Editing a nanobody against a Cystobacterineae Fe-S oxidoreductase

The target is an Fe-S oxidoreductase from Cystobacterineae, or possibly one domain of it: MKALTPEQRSTLEALYRRIDERVAPIAQGHAWWPCRKGCDHCCRHLAAPLTVSEWEWTYLWEAFEALPPEARAEIRSRVAALEGTSRPYTCPFLDRESGGCRVYAHRPMSCRTYGFYVSRGLGTWCHFIQGLLEEHGDGDILWGNQDAMEETLERLSGPSLSVLQWFDAHP

The starting binder is a nanobody of 114 residues: QVQLQESGGGLVQAGGSLRLSCAASGSNFSKMSVGWYRQAPGKQREFVAISKGSFIEDAGSVKGRFTISRDNAKNTVYLQMNSLEPEDTAVYYCNVSNDDGRYWGQGTQVTVSA

This is the structural model for those sequences.
């Protein structure tokens, strides 16, 4: 797996920063908003194994390689255990005891947009957010456009593969 | 539900070539990730190559010798295997991944004699 060039890294980090800046007003403007570091609900209830584009995988892999050996071994074991299972899936990068993502600073776009973006008019969020929106309303929330973000990322980094496929290709 | 059928395996001498085919059923083939894996007796299944859209990656052990390609009109993926070595002897499996998991074919035997 080739390292990111400085240009590729800068472009990817700029994309992540723009997403983070867009989502901050939503989270900060609503006291009832549940998404924060340490909320692990979406990480435990994935409809499909996490999919990640090539540049994003390379970036995430930097954080993975920096983890302690026992954490890396646990993640590898959890990726292998996804084979032959059915939804819902638990993300292999989740620290199941703390509820924290072990690669949080390097998490891919889908983990940054989930809860804050819509695709074809439908929310890309968990049932906690859906319930809270039904209770509090979504008045002045300016949702992100998930389809536009996915098209942008695919033009830059190509299509996404599952975590299973990435570990198969780069064990 | 996706169904896969591999073909094209057989016996070949070292240095020879084979072309494996994998026919897939179902819609949206052009958007699916498709791959080739292999398993030699007594070993774990090993990644060989993957294709999704214009993206292609192959294992270092087969780089430059094997080429994955696809024909979306025929819902078919191919593995062109050149410069075969006895270490390439294995059952070769086609794989497709979607939201419901990974689907495997029954495999086709490739045997490379010295």
């Amino acid at each position: 797996m080739k390292a990111l060039t400085p240009e590729q890294r800068s472009t990817l980090e700029a994309l992540y920063r723009r997403i983070d800046e867009r989502v901050a007003p939503i989270a900060q403007g609503h006291a009832w908003w549940p998404c924060r570091k340490g909320c692990d609900h979406c990480c435990r209830h994935l409809a499909a194994p996490l999919t990640v584009s090539e540049w994003e995988w390379t970036y995430l892999w930097e954080a993975f390689e920096a983890l302690p050996p026992e954490a890396r071994a646990e993640i590898r074991s959890r990726v292998a255990a996804l084979e032959g299972t059915s939804r819902p899936y638990t993300c292999p990068f989740l620290d199941r005891e703390s509820g924290g993502c072990r690669v949080y600073a390097h998490r891919p776009m889908s983990c940054r947009t989930y809860g804050f973006y819509v695709s074809r008019g439908l929310g890309t969020w968990c049932h906690f957010i859906q319930g809270l929106l039904e209770e509090h309303g979504d008045g002045d929330i300016l949702w992100g456009n998930q389809d536009a973000m996915e098209e942008t990322l695919e033009r830059l980094s190509g299509p996404s593969l599952s975590v299973l496929q990435w570990f198969d290709a780069h064990p | 539900q996706v169904q896969l059928q591999e073909s094209g395996g057989g016996l070949v001498q070292a240095g020879g070539s084979l072309r494996l085919s994998c026919a897939a059923s179902g819609s949206n083939f052009s958007k699916m990730s498709v791959g080739w894996y292999r398993q030699a007796p007594g070993k774990q299944r090993e990644f060989v190559a993957i294709s999704k859209g214009s993206f292609i990656e192959d294992a270092g052990s087969v780089k430059g010798r094997f080429t994955i390609s696809r024909d979306n009109a025929k819902n078919t993926v191919y593995l062109q295997m050149n410069s075969l070595e006895p270490e390439d002897t294995a059952v070769y499996y086609c794989n497709v991944s979607n939201d419901d998991g990974r689907y495997w074919g029954q495999g086709t035997q490739v045997t490379v004699s010295a």

The site combines the target's helical residues Glu54, Leu164, Gln165, Trp166, Asp168 and Ala169 with loop residues including Ala48, Glu83, Arg87, Pro159, Ser160, Leu161 and His170. Numbering runs sequentially along each chain and follows no antibody scheme. All structures and effects on binding are computed, and none has been tested experimentally. Each variant is built from and compared with the best design so far, called the reference.

The first variant changes binder Ser97 to Lys and Gly101 to Lys, both in CDR3. Ser97 hydrogen-bonds to target Gln165, while Gly101 has no steady partner. The variant is predicted to bind far less tightly than the reference. It finds no reliable binding position, so there are no new contacts to interpret, and either lysine could be responsible.

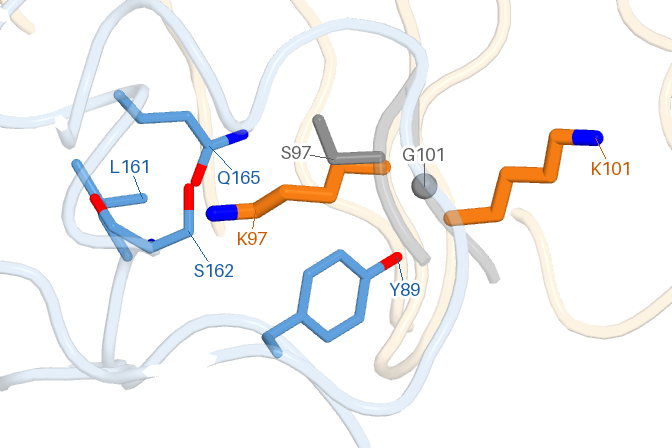
Ser97 to Lys and Gly101 to Lys are overlaid on the reference pose near target Tyr89, Leu161, Ser162 and Gln165, with old side chains gray, new ones orange and target residues blue. Each close-up shows one of several predicted models, with close polar atoms joined by dashes; the text goes by what most predictions agree on, which may be fewer bonds.

In CDR2, Glu57 to Ser replaces a side chain that lies against target His170 and hydrogen-bonds to it. The edit is computed to roughly preserve affinity, and the reference stays. Serine only grazes target Ala169 and His170, and binder Arg102 loses contact with target Leu164. The glutamate's interactions apparently bring little net benefit.

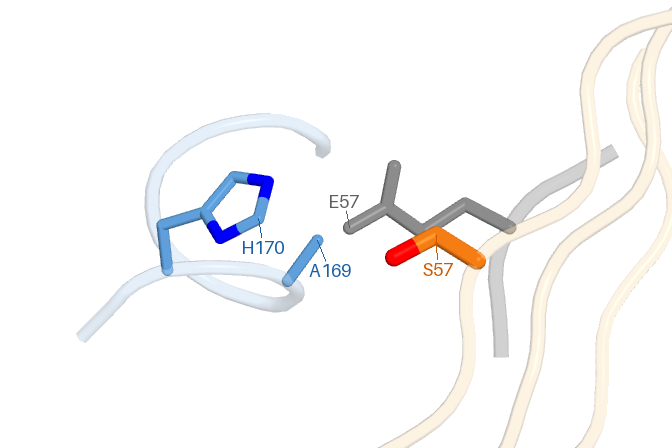
Glu57 to Ser is shown with target Ala169 and His170.

Asp99 to Ser and Asp100 to Leu remove neighboring negative charges from CDR3. Asp99 brushes target Ala47, Ala48 and Arg87, and Asp100 forms a salt bridge with that arginine. Predicted affinity sinks far below the reference, and no dependable complex emerges. Losing the salt bridge is a tempting explanation, but paired edits cannot establish it.

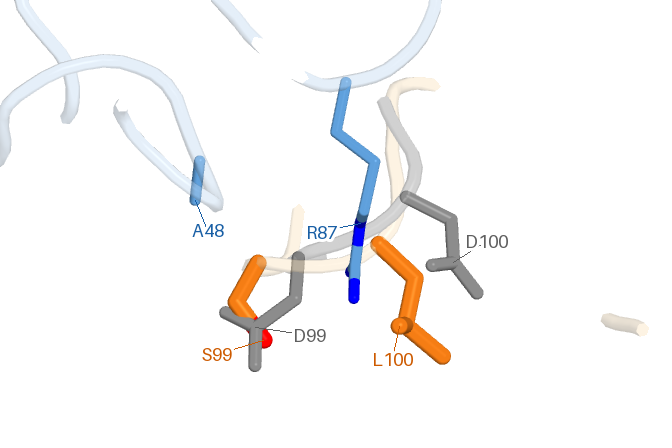
Asp99 to Ser and Asp100 to Leu are overlaid on the reference pose beside target Ala48 and Arg87.

The next variant pairs Phe55 to Leu in CDR2 with Gly101 to Arg in CDR3. Phe55 rests against target Glu54, Pro159, Leu161 and Trp166, while Gly101 makes no lasting contact. This variant is predicted to bind more tightly and becomes the reference, carrying both edits forward.

Leu55 keeps the hydrophobic partners and no longer touches Glu54, and Arg101 finds no steady partner. Binder Glu57 gains contact with target Ala169, while binder Ser97 loses its bond to Gln165 and binder Arg102 its contact with Leu164. Leucine may fit the nonpolar patch better, or the added positive charge may suit a site with several acidic residues. Neither edit is tested alone, so neither can take the credit.

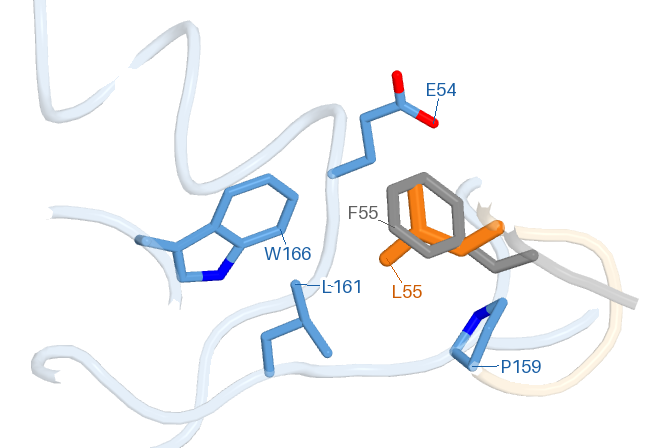
Phe55 to Leu is shown with target Glu54, Pro159, Leu161 and Trp166.

Ser97 to Lys now comes alone, replacing a CDR3 serine that only lightly touches target Gln165. The edit is computed to lower affinity sharply, and the binder cannot be placed with confidence. Both variants with this lysine fare alike, suggesting that a long, charged side chain does not fit beside Gln165.

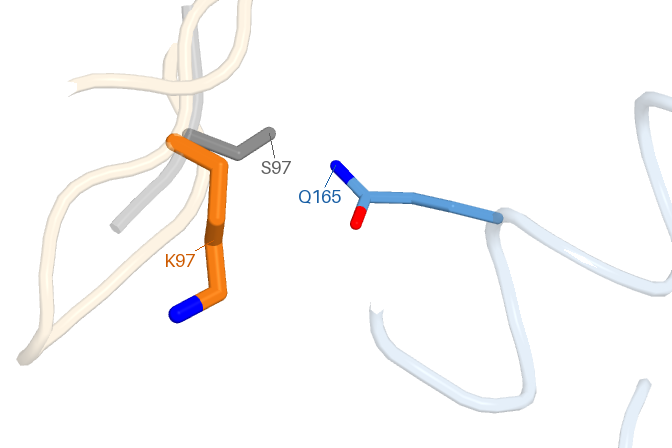
Ser97 to Lys is overlaid on the reference pose beside target Gln165.

Ser54 to Phe and Glu57 to Ser are combined in CDR2. Ser54 skims target Pro159. Glu57 contacts target Trp166, Ala169 and His170, hydrogen-bonds to the histidine, and sits near the like charge of target Glu54. Modeled affinity falls below the reference. Phe54 lies against target Gly158 and Pro159, while Ser57 scarcely reaches Ala169 and His170. The serine's earlier neutrality casts suspicion on the bulky phenylalanine, but Glu57 has more packing to lose in this reference, so the cause remains open.

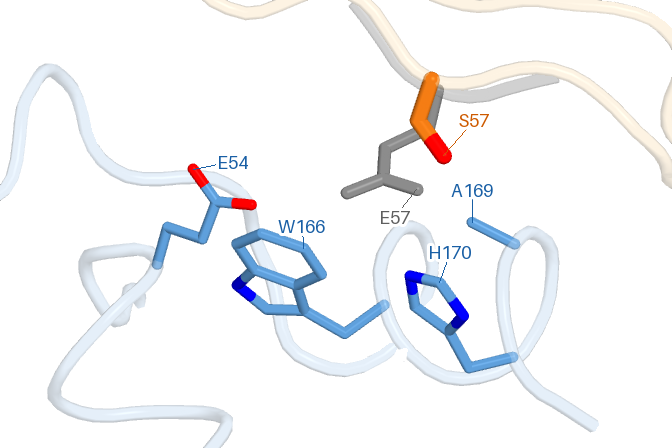
Glu57 to Ser is shown with target Glu54, Trp166, Ala169 and His170.

Glu57 to Leu puts a nonpolar side chain in place of the same glutamate, with its bond to target His170 and its closeness to target Glu54. The variant is predicted to bind more tightly and becomes the new reference. Leu57 settles against target Trp166. It probably helps by keeping hydrophobic contact with that ring while removing repulsion from Glu54. Removing the charge seems insufficient alone, since serine brought no gain.

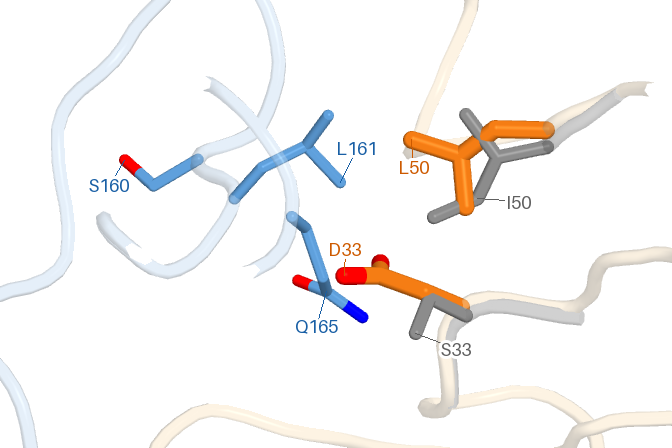
Ile50 to Leu and Ser33 to Asp are overlaid on the reference pose near target Ser160, Leu161 and Gln165.

Just before that leucine edit, while the reference still carries Glu57, comes a variant with Ser33 to Asp in CDR1 and Ile50 to Leu in CDR2. Ser33 hydrogen-bonds to target Gln165, and Ile50 presses against Leu161 and Gln165. The pair is computed to be strongly affinity-lowering, gives no trustworthy pose and is discarded. Burying a charge beside Gln165 could be costly, as could changing the branching of a closely fitted side chain, but the effects cannot be separated. Work therefore continues from the Leu57 design.

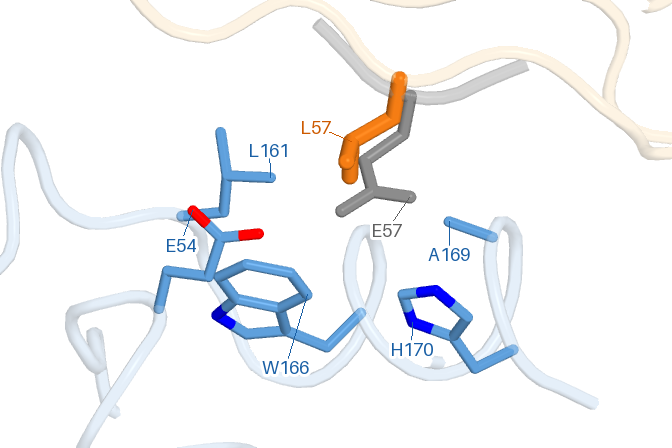
Glu57 to Leu is shown with target Glu54, Leu161, Trp166, Ala169 and His170.

Back in CDR3, Asp99 to Lys accompanies Asp100 to Tyr. Asp99 now grazes target Ala48, Pro49 and Thr51, and Asp100 still pairs with target Arg87. Predicted affinity stays about level with the reference, and the edits are not kept. Both new side chains lean on target Ala48, and binder Arg102 adds packing against target Glu83. These contacts may offset the lost salt bridge.

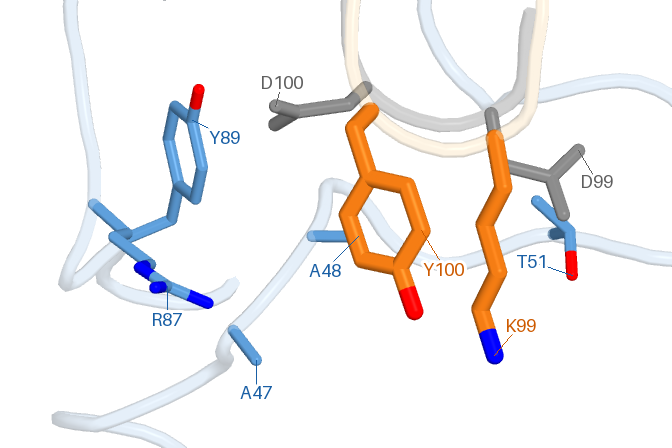
Asp99 to Lys and Asp100 to Tyr are shown with target Ala47, Ala48, Thr51, Arg87 and Tyr89.

Ile50 to Gln in CDR2 comes with Arg102 to His in CDR3. Ile50 sits against target Leu161 and Gln165, and Arg102 forms salt bridges with target Glu83 and Asp168. The variant is predicted to bind far less tightly, with no reliable arrangement of the complex. Glutamine brings polarity to a hydrophobic contact, and histidine is shorter than arginine and mostly uncharged. Either could account for the loss.

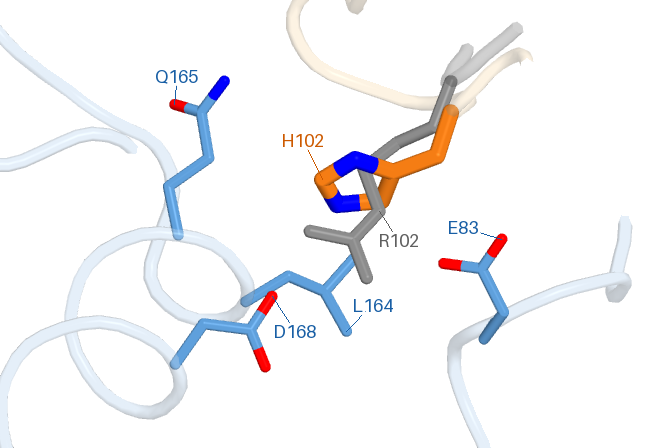
Arg102 to His is shown with target Glu83, Leu164, Gln165 and Asp168.

Val34 to Ala in CDR1 is paired with Asp99 to Lys in CDR3. Val34 has no stable target contact, and Asp99 only brushes target Ala48, Pro49 and Thr51. The pair is computed to roughly preserve affinity, leaving the reference unchanged. Ala34 also lacks a partner, Lys99 meets target Ala48, and binder Arg102 again gains packing on target Glu83. Position 99 seems to tolerate either charge.

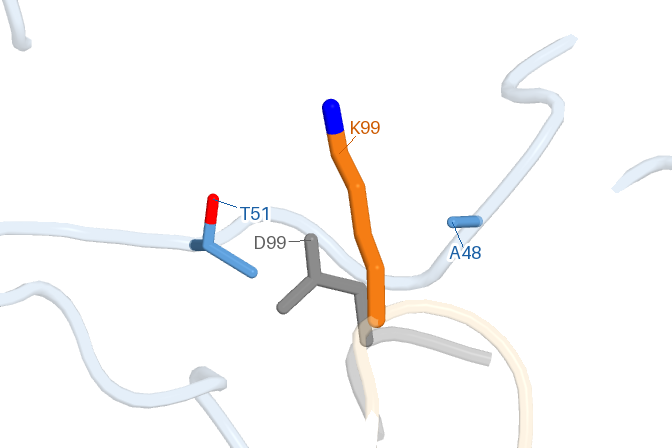
Asp99 to Lys is shown with target Ala48 and Thr51.

Leu57 to Ser shortens the CDR2 side chain that rests on target Trp166. Expected affinity drops below the reference. Serine makes only glancing contact with target Ala169 and His170, and binder Trp104 loses its hydrogen bond to target Glu83. Since serine and leucine are both uncharged, this supports the idea that leucine's nonpolar bulk matters.

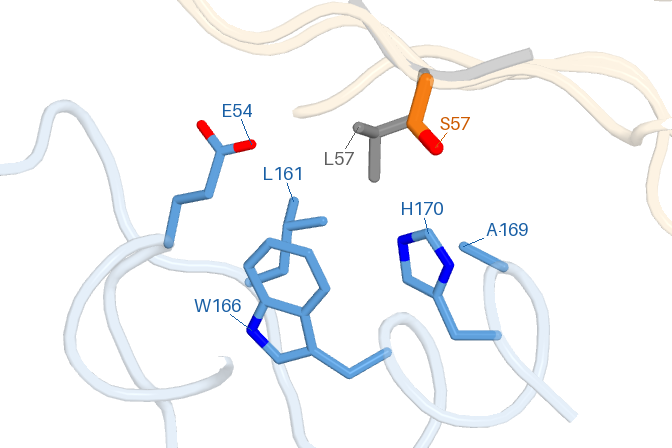
Leu57 to Ser is shown with target Glu54, Leu161, Trp166, Ala169 and His170.

Asp99 to Tyr and Arg102 to Lys alter CDR3 where it skims target Ala48, Pro49 and Thr51 and where it bridges target Glu83 and Asp168. The variant is predicted to bind less tightly. Tyr99 contacts Ala48, and Lys102 pairs with Glu83 but not Asp168. Binder Trp104 loses its bond to Glu83, although binder Leu57 gains contact with target Ala169 and binder Ser97 bonds to target Gln165 again. Lysine's compact charged tip may be unable to span both acids as arginine's broad one does, though the tyrosine could also contribute.

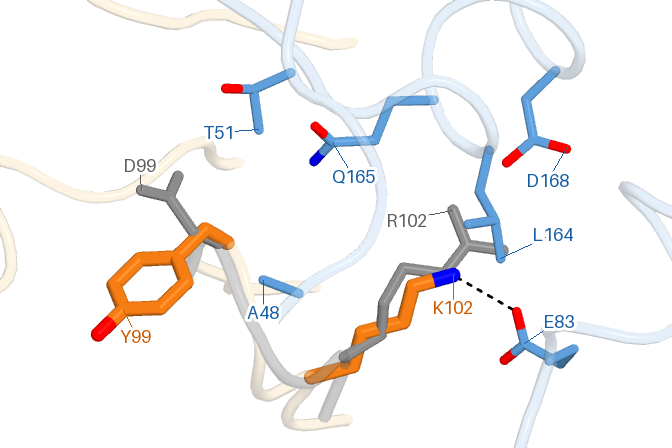
Asp99 to Tyr and Arg102 to Lys are shown with target Ala48, Thr51, Glu83, Leu164, Gln165 and Asp168.

Asp100 to Tyr, on its own, replaces the CDR3 partner of target Arg87. Modeled affinity remains about level, and the reference stands. Tyr100 lies against target Ala48, apparently an even trade for the salt bridge. Loss of that bridge alone therefore seems not to explain the earlier result with Ser99 and Leu100.

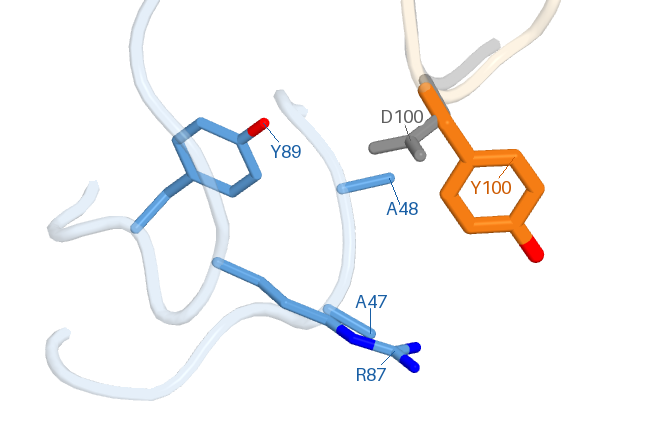
Asp100 to Tyr is shown with target Ala47, Ala48, Arg87 and Tyr89.

Arg102 to Tyr removes the CDR3 charge that pairs with target Glu83 and Asp168. The edit is computed to lower affinity. Tyr102 hydrogen-bonds to target Ser162 and rests on Leu164 and Gln165. Binder Arg45 takes up a salt bridge with Glu83, while binder Leu57 reaches target Ala169 and binder Ser97 bonds to Gln165. These gains apparently do not make up for an arginine that engages both acids.

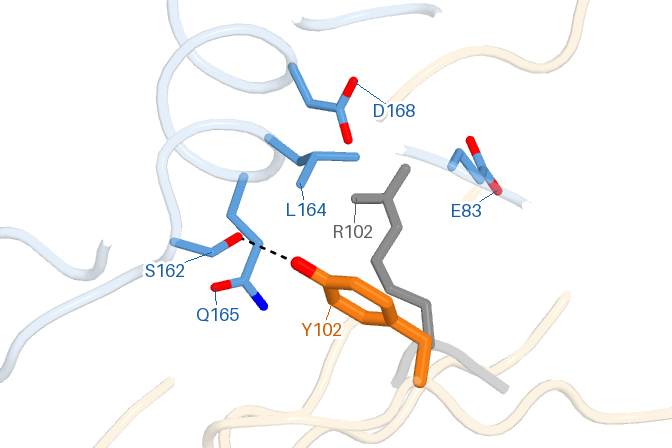
Arg102 to Tyr is shown with target Glu83, Ser162, Leu164, Gln165 and Asp168.

The best design overall carries Phe55 to Leu, Glu57 to Leu and Gly101 to Arg: QVQLQESGGGLVQAGGSLRLSCAASGSNFSKMSVGWYRQAPGKQREFVAISKGSLILDAGSVKGRFTISRDNAKNTVYLQMNSLEPEDTAVYYCNVSNDDRRYWGQGTQVTVSA

It is predicted to bind far better than the starting nanobody, and its interface is modeled with confidence.

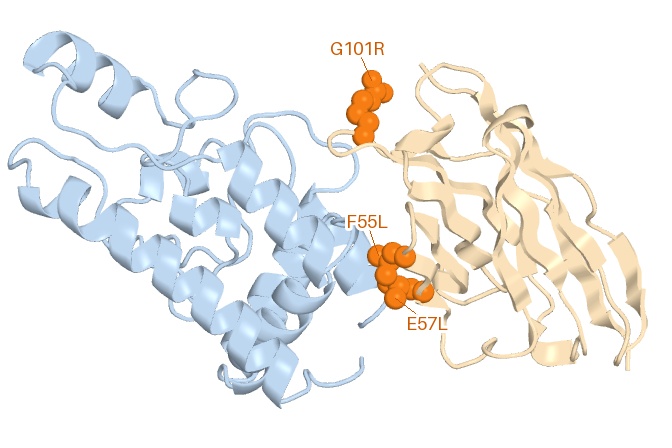
The whole final complex shows the target in pale blue and the binder in pale orange, with side chains that differ from the start as orange spheres.

Against this target, the predictions favor a hydrophobic CDR2 face, with binder Ile50 on target Leu161 and Gln165, Leu55 on Pro159 and Leu161, and Leu57 on Trp166. Leucine at 57 is the best-supported gain, outperforming both glutamate and serine. They also favor arginine at binder position 102, spanning target Glu83 and Asp168, and are consistent with keeping small, neutral serines at 33 and 97 near target Gln165. Binder Tyr37 and Phe47 at target Asp168, Lys52 at the Ser160 backbone and Trp104 at Glu83 also form the interface, though no variant tests them.

Binder positions 99 and 100 accept lysine and tyrosine, respectively, without predicted benefit. The predictions argue against lysine at 97, serine in place of Leu57 and tyrosine at 102. They also disfavor the pairs Asp33 with Leu50, Gln50 with His102, Ser99 with Leu100, Phe54 with Ser57, and Tyr99 with Lys102, without settling which member of each is responsible.